Binder substitutions against a Coprothermobacter ribonuclease P protein

The target is the ribonuclease P protein component from Coprothermobacter.

Target sequence: MRRSLRLQGKKNFSRVYKEGSVVRSDYVVVYFLPASEQRVAVVVSKRFGNAVRRNRIRRLLLEAWQENHDHLPSGYYIILPRSSLLSVEENVWRSKVKELFHEWQWASGKNSPHCSAVL

Starting minibinder: QEEETDEEELEAFLDLLEEADEEGNEEAMAKILAAMIVEFASNLDELKELLKANGYDFEIEEVVQ

A model of the two together, with the target as the first chain:
């Protein structure tokens, strides 16, 4: 990449640490960074099982996000399963993750009525 | 030199990610991954390969709607 892109990248790195927010729930951690586009990334480490299991976890986490994307603020969403996800049945953690995105404003905003204005 | 600097930055981010993972610090992992994705958005195929080689399946989707 070009040096101008790297300078822009270092500014983005500072922005990620200063402007983004982390939401922790029982079974996932979600990082959100406000931006004009809407992007979602799911990252699943190999400790979560073989490729078939990791792909299923990834698809289900993405599905939970996609069901709610219409009311989610624009920006980057990084979703990581927590190790606790492996300790429960799939329907349990799926239900909780869907609930997290349904209630996103309360989980991420912490009583802030104007999250986009503060970020 | 420019390419070497980018590779060095990616490896430094990976070292941080693995350290956070060993500590069980999922919040730090999420922030480090976000920084990697934002910093290297034009290199996502390379980022995906690096993460996969180190035990992290990575998929990113863009919603344009």
């Amino acid at each position: 990449m070009r040096r101008s892109l790297r300078l822009q990248g270092k500014k983005n790195f500072s922005r990620v640490y200063k402007e983004g927010s982390v939401v922790r729930s029982d079974y996932v951690v979600v990082y959100f960074l406000p931006a004009s586009e809407q992007r979602v990334a799911v990252v699943v480490s190999k400790r979560f099982g073989n490729a078939v299991r990791r792909n299923r976890i990834r698809r289900l986490l993405l599905e939970a996000w996609q069901e709610n994307h219409d009311h989610l603020p624009s920006g980057y969403y990084i979703i990581l399963p927590r190790s606790s996800l492996l300790s429960v049945e799939e329907n349990v953690w799926r239900s909780k993750v869907k609930e997290l995105f349904h209630e996103w404003q309360w989980a991420s905003g912490k009583n802030s009525p104007h999250c986009s204005a503060v970020l | 030199q420019e390419e070497e600097t980018d590779e060095e930055e990616l490896e430094a981010f990976l070292d941080l990610l693995e350290e956070a993972d060993e500590e069980g610090n999922e919040e730090a992992m999420a922030k480090i991954l976000a920084a990697m994705i934002v910093e290297f958005a034009s290199n996502l195929d390379e980022l995906k390969e690096l993460l996969k080689a180190n035990g992290y399946d990575f998929e990113i989707e863009e919603v344009v709607q």

Every structure and binding outcome here is a computed prediction, with no measurement behind it.

1. The first candidate is F13M/A41I. Binder F13, in helix 1, rests against the target's own F13, while binder A41, in a loop, only grazes target R39. The pair leaves the predicted hold on the target about as it was, so the starting design remains the current lead. M13 keeps the contact with target F13 and I41 reaches target R39 and Y76, while binder V38 loses target N12. Methionine seems a workable stand-in for the ring, although the two effects cannot be separated.

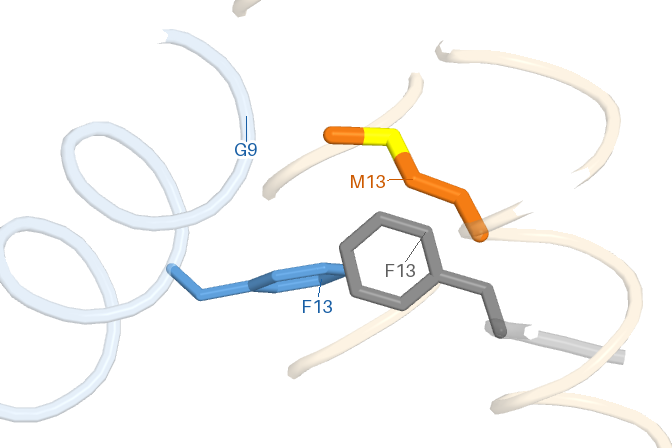
F13M beside target G9 and F13, with the old side chain gray, the new one orange and target residues blue. These views use one predicted model apiece and draw its polar contacts as dashes; the text follows the consensus of the predictions, so the two can differ.

2. Next is E59Y, in the binder's strand. E59 forms backbone hydrogen bonds with target V42 and lays its side chain against target R58. Modelling suggests far poorer binding, and the substitution is dropped. The variant has no reliable placement on the target, so there are no new contacts to inspect. A flexible acid suits an arginine neighbour, and a bulky neutral ring may both lose that attraction and crowd the paired strands.

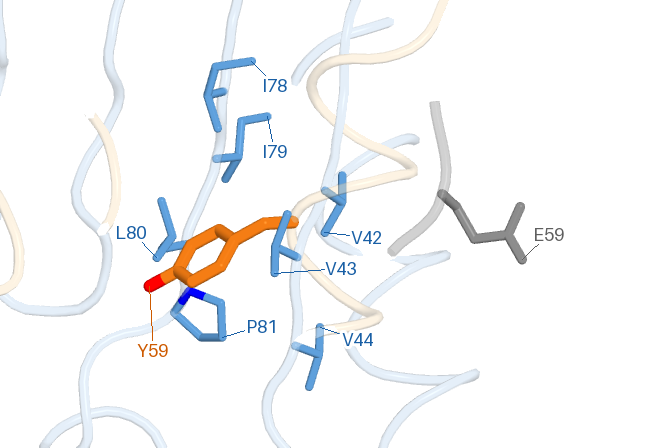
E59Y laid onto the earlier design's pose, with target V42 to V44 and I78 to P81.

3. L33V shortens a helix 2 side chain that touches target V43 and L80. This form is predicted to perform better than the current lead and takes its place. V33 keeps target V43 and trades L80 for I78. Binder A34 also reaches target I78, and binder Q65 gains a hydrogen bond to target Q38. My inference is that the smaller hydrophobic residue lets the helix settle more snugly against the target's sheet.

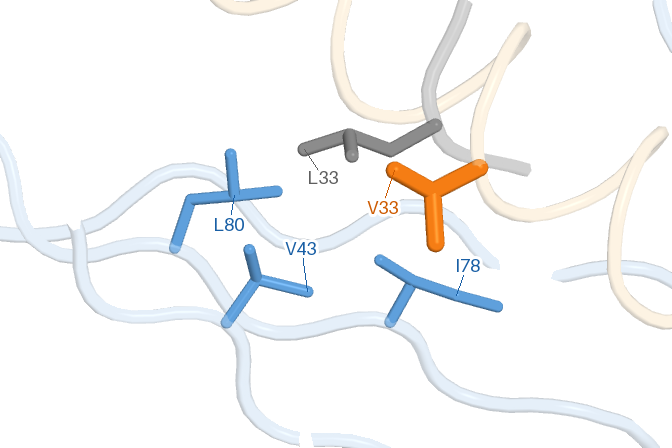
L33V with target V43, I78 and L80.

4. A34R changes the next residue along helix 2, where the alanine sits against target V16, Y31 and I78. The computed binding call is a large loss, so A34 stays. The model cannot dock the variant with any certainty. A methyl group fits among these largely nonpolar side chains, whereas arginine probably needs too much room and brings a charge that is costly to bury.

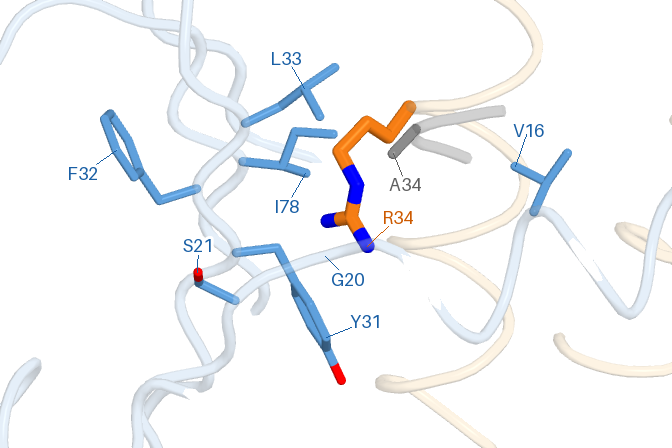
A34R with nearby target residues, including V16, Y31 and I78.

5. D57A is near the start of the binder's strand. D57 pairs its backbone with target V44, touches V44 and R54, and forms a salt bridge with R54. Against the current lead, D57A likely wins on predicted binding, and it is carried forward with L33V. A57 preserves the backbone pairing and nestles against target R54, N55 and R58. Binder E59 gains a salt bridge to target R58, binder D21 hydrogen-bonds to target S45, and the backbone of binder G55 switches from target K46 to R54. A close fit here appears to be worth more than the original salt bridge.

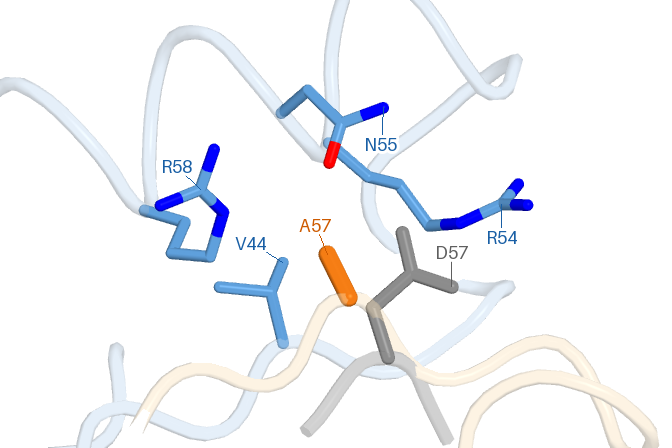
D57A with target V44, R54, N55 and R58.

6. E9R/E26L replaces two binder glutamates. E9, in helix 1, touches target L5 and R6, with a salt bridge to R6 and a hydrogen bond to its backbone. E26, in helix 2, lies against target V29, L80 and R82 and hydrogen-bonds to the backbone of S83. The variant may well bind far less tightly than the current lead, by prediction, and is set aside. No dependable complex emerges. R9 would put like charges together, and leucine cannot accept a side-chain hydrogen bond, so either could be responsible.

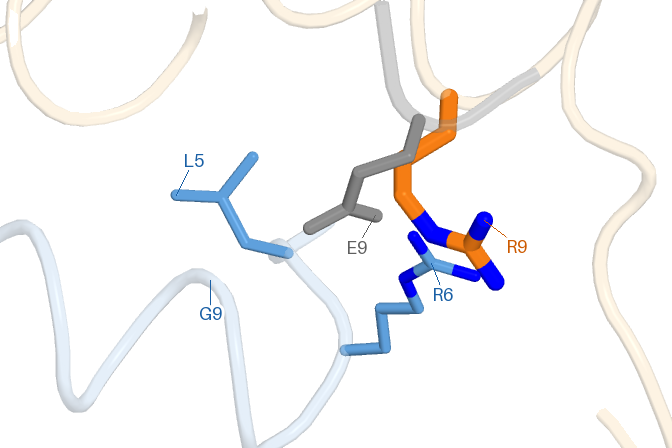
E9R laid onto the earlier design's pose, with target L5, R6 and G9.

7. F58V removes a ring from the binder's strand, where it covers target A41 and V43. The modelled hold on the target stays about the same, and the current lead keeps F58. V58 only brushes target V42, V43 and R58. Binder A30 gains target I78 as binder I37 loses it, and binder F13 loses target L5. The ring seems dispensable, perhaps because valine suits a strand and the neighbouring backbone pairing does much of the work.

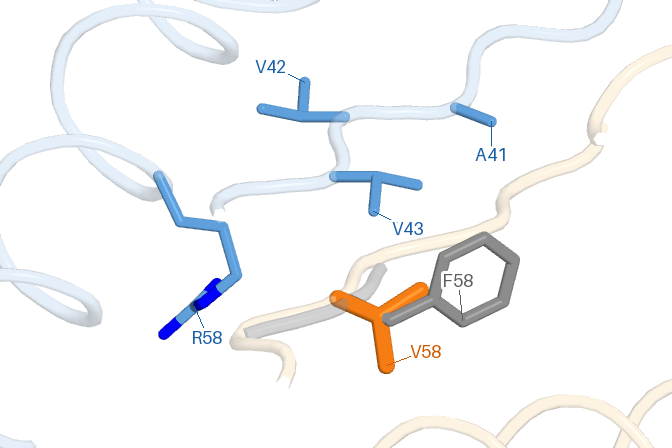
F58V with target A41, V42, V43 and R58.

8. F13L changes binder F13, which in the current lead touches target L5 and G9. The prediction points to far poorer binding, so phenylalanine stays. L13 finds no lasting partner and the binder sits differently, with binder E9, A35 and I37 losing target L5, F13 and I78, respectively. Since methionine was tolerated in candidate 1, the problem may be leucine's shorter, branched shape more than the missing ring.

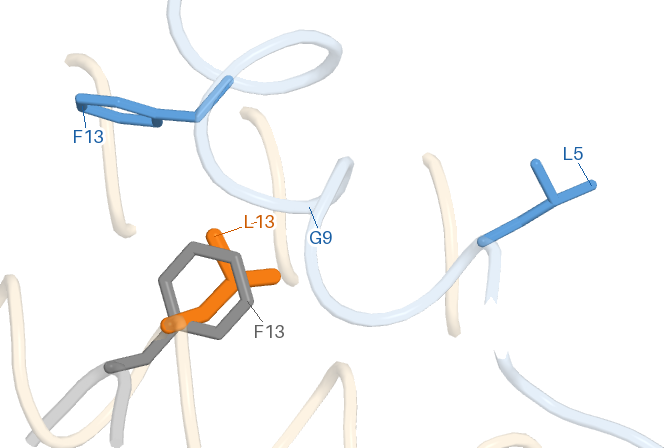
F13L with target L5, G9 and F13.

9. E26Q swaps an acid for its amide at the binder position that meets target V29, L80, R82 and the S83 backbone. This form is predicted to perform far worse than the current lead and is discarded. Its position on the target is left unresolved. Glutamine is nearly the same size, which implicates the carboxylate, plausibly as a stronger hydrogen-bond acceptor and a counter-charge near target R82. Losing it could also be enough to explain candidate 6, leaving the effect of E9R unknown.

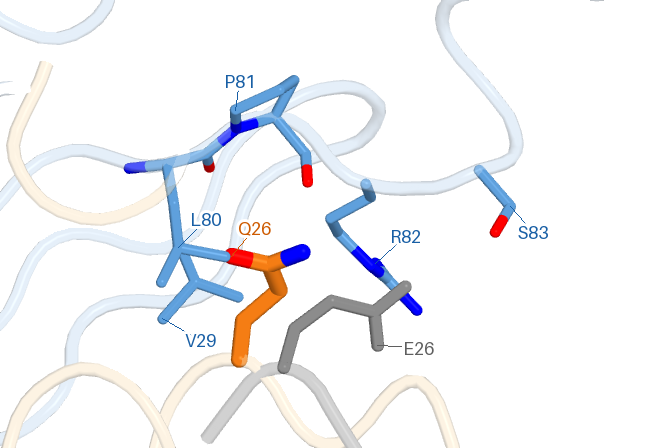
E26Q laid onto the earlier design's pose, with target V29 and L80 to S83.

10. L10M/V38L changes both of the binder's first two helices. L10 has no regular contact with the target, while V38 touches target N12 and Y76. The predicted binding call is a gain, and both substitutions join L33V and D57A in the current lead. M10 still makes no consistent contact, but L38 keeps the old partners and adds target R15 and L33. Fuller coverage of that patch is the likeliest reason, though neither substitution is tested alone.

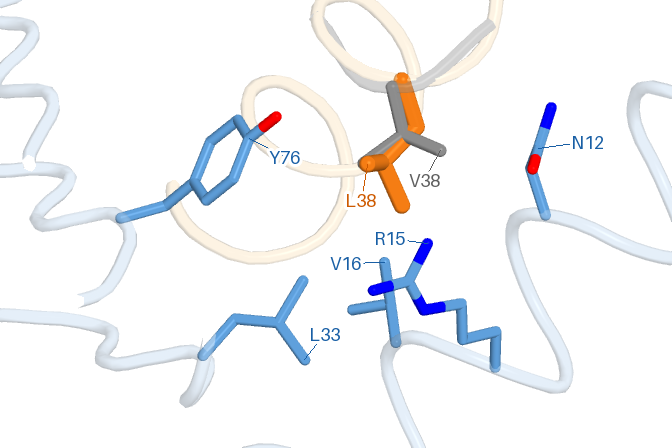
V38L with target N12, R15, V16, L33 and Y76.

11. V63A trims the far end of the binder's strand. V63 pairs its backbone with target Q38 and sets its side chain against Q38, W65 and H69. The candidate likely loses heavily on predicted binding, so V63 stays. A63 no longer engages the target and the binder moves, with binder F13, L16 and I37 losing target G9, L5 and I78, respectively. The valine probably anchors the end of the strand in a way a lone methyl cannot.

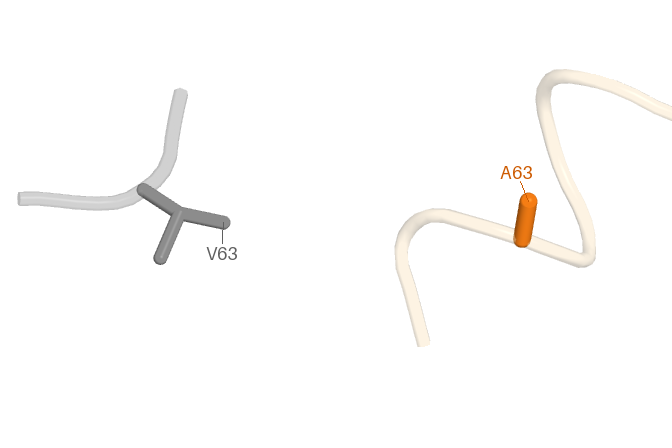
V63A, with the old binder laid onto the new pose and no target residue close enough to be drawn.

12. N25D/A57D adds two acids. Binder N25 is a loop residue with no stable target partner, and A57 pairs with target V44 while touching R54, N55 and R58. The modelled variant may well bind less tightly than the current lead and is not kept. D25 remains out of contact. D57 retains the pairing and restores the R54 salt bridge, but gives up target N55 and R58. Helix 1 also changes partners, with binder E9 moving from target R6 to K10. The result agrees with candidate 5 in favouring alanine, although N25D may contribute.

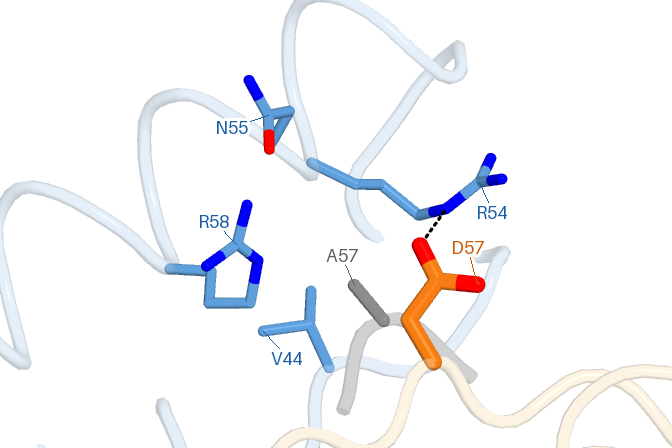
A57D with target V44, R54, N55 and R58.

13. A57K tries a positive charge at the same binder position, beside target V44, R54, N55 and R58. It leaves the predicted hold looser, so alanine stays. K57 keeps all these contacts and adds target A51, and binder D15 gains a salt bridge to target R3. The contacts therefore do not explain the loss, but repulsion from the nearby arginines could. Together with the aspartate results, this suggests a preference for something small and uncharged.

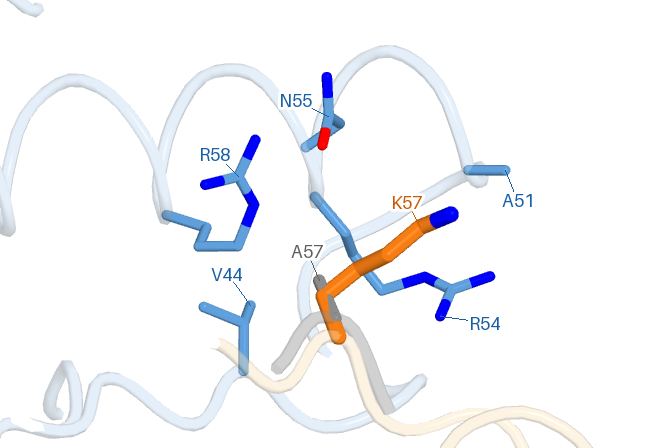
A57K with target V44, A51, R54, N55 and R58.

14. T5L is in the binder's N-terminal loop, where the threonine just skims target R6. Modelling suggests essentially unchanged binding, and the current lead stands. L5 has no persistent contact, while binder E19 picks up a salt bridge to target R2. The position is probably too peripheral for extra hydrophobic surface to help.

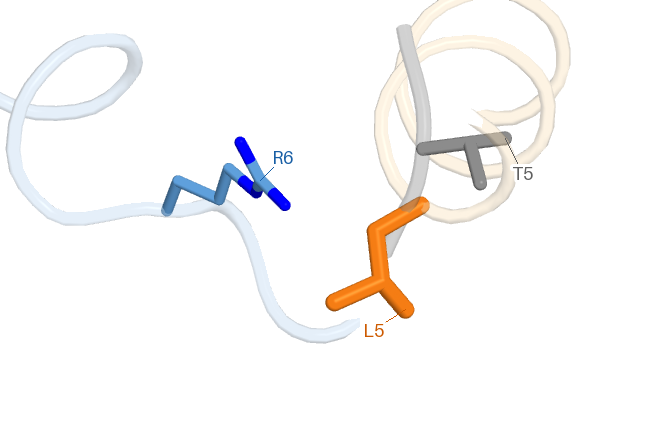
T5L with target R6.

15. F13Y/K52R makes two conservative swaps. Binder F13 touches target L5, G9 and F13, and K52, in helix 3, has no settled target contact. This form is predicted to perform on a par with the current lead and is not adopted. Y13 meets target L7 and F13, while R52 stays unengaged. Binder E9 and E39 form salt bridges with target K10 but lose contact with R6 and Q8, respectively, and binder L16 loses target L5. This region appears to accept another arrangement, with tyrosine preserving the ring's reach.

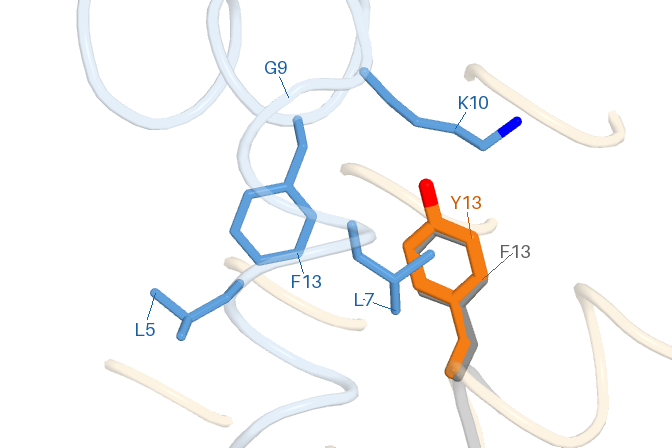
F13Y with target L5, L7, G9, K10 and F13.

16. F58V returns, now on a lead that includes L10M/V38L. The binder's ring still lies over target A41 and V43. The computed binding call is no real change, and F58 stays. V58 again makes only glancing contact with target V42, V43 and R58, and binder I37 loses target I78. As in candidate 7, the ring's contribution looks replaceable.

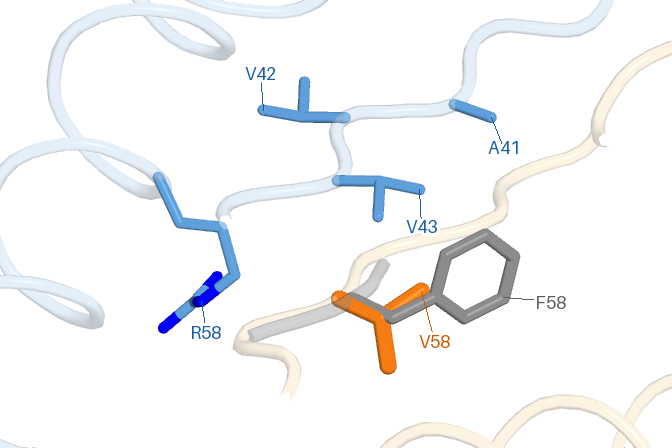
F58V with target A41, V42, V43 and R58.

17. A41P/F58V combines that substitution with a proline in a binder loop. Binder A41 has no firm target contact, and F58 covers target A41 and V43. The pair likely ties with the current lead on predicted binding and is not carried forward. P41 stays clear of the target, V58 makes the same light contacts, and binder I37 again loses target I78. Compared with candidate 16, the proline makes no evident difference, so the loop seems to tolerate a stiffer backbone.

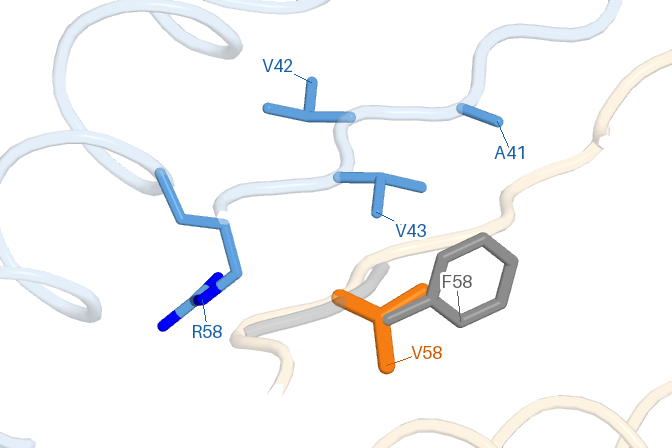
F58V with target A41, V42, V43 and R58.

The best design overall is the one from candidate 10, carrying L10M/L33V/V38L/D57A. It is predicted to bind far better than the starting design, and its interface is modelled with confidence.

Final sequence: QEEETDEEEMEAFLDLLEEADEEGNEEAMAKIVAAMILEFASNLDELKELLKANGYAFEIEEVVQ

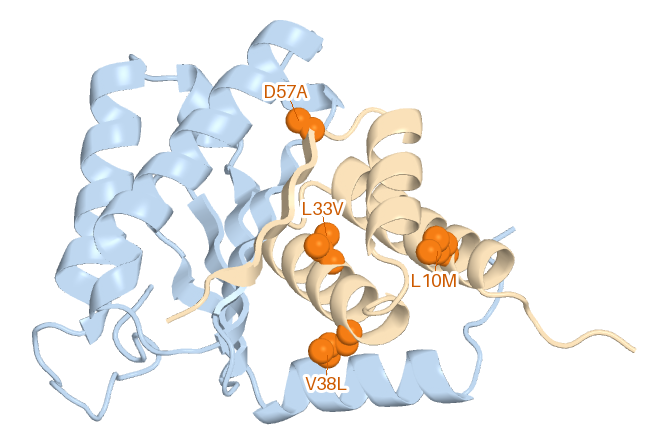
The whole final complex, with the target pale blue, the binder pale orange and side chains that differ from the start as orange spheres.

For this target, the predictions favour a binder strand whose residues 57, 59, 61 and 63 pair through the backbone with target V44, V42, V40 and Q38. Along it, they prefer alanine at 57, glutamate at 59 beside target R58, and valine at 63 against target W65 and H69. Position 58 accepts phenylalanine or valine.

On binder helix 2, they favour hydrophobic residues sized to fit: valine at 33 and alanine at 34 near target I78, and probably leucine at 38 near target R15, L33 and Y76. Binder 26 needs its glutamate near target R82. On helix 1, position 13 suits phenylalanine against target L5, G9 and F13, with methionine and tyrosine tolerated in paired substitutions. Changes at binder 5, 41 and 52 show no benefit.

The substitutions to avoid, on these predictions, are leucine at 13, a neutral residue at 26, arginine at 34, aspartate or lysine at 57, tyrosine at 59 and alanine at 63. Acids often suit this arginine-rich surface, but position 57 suggests that a snug fit can matter more than a salt bridge.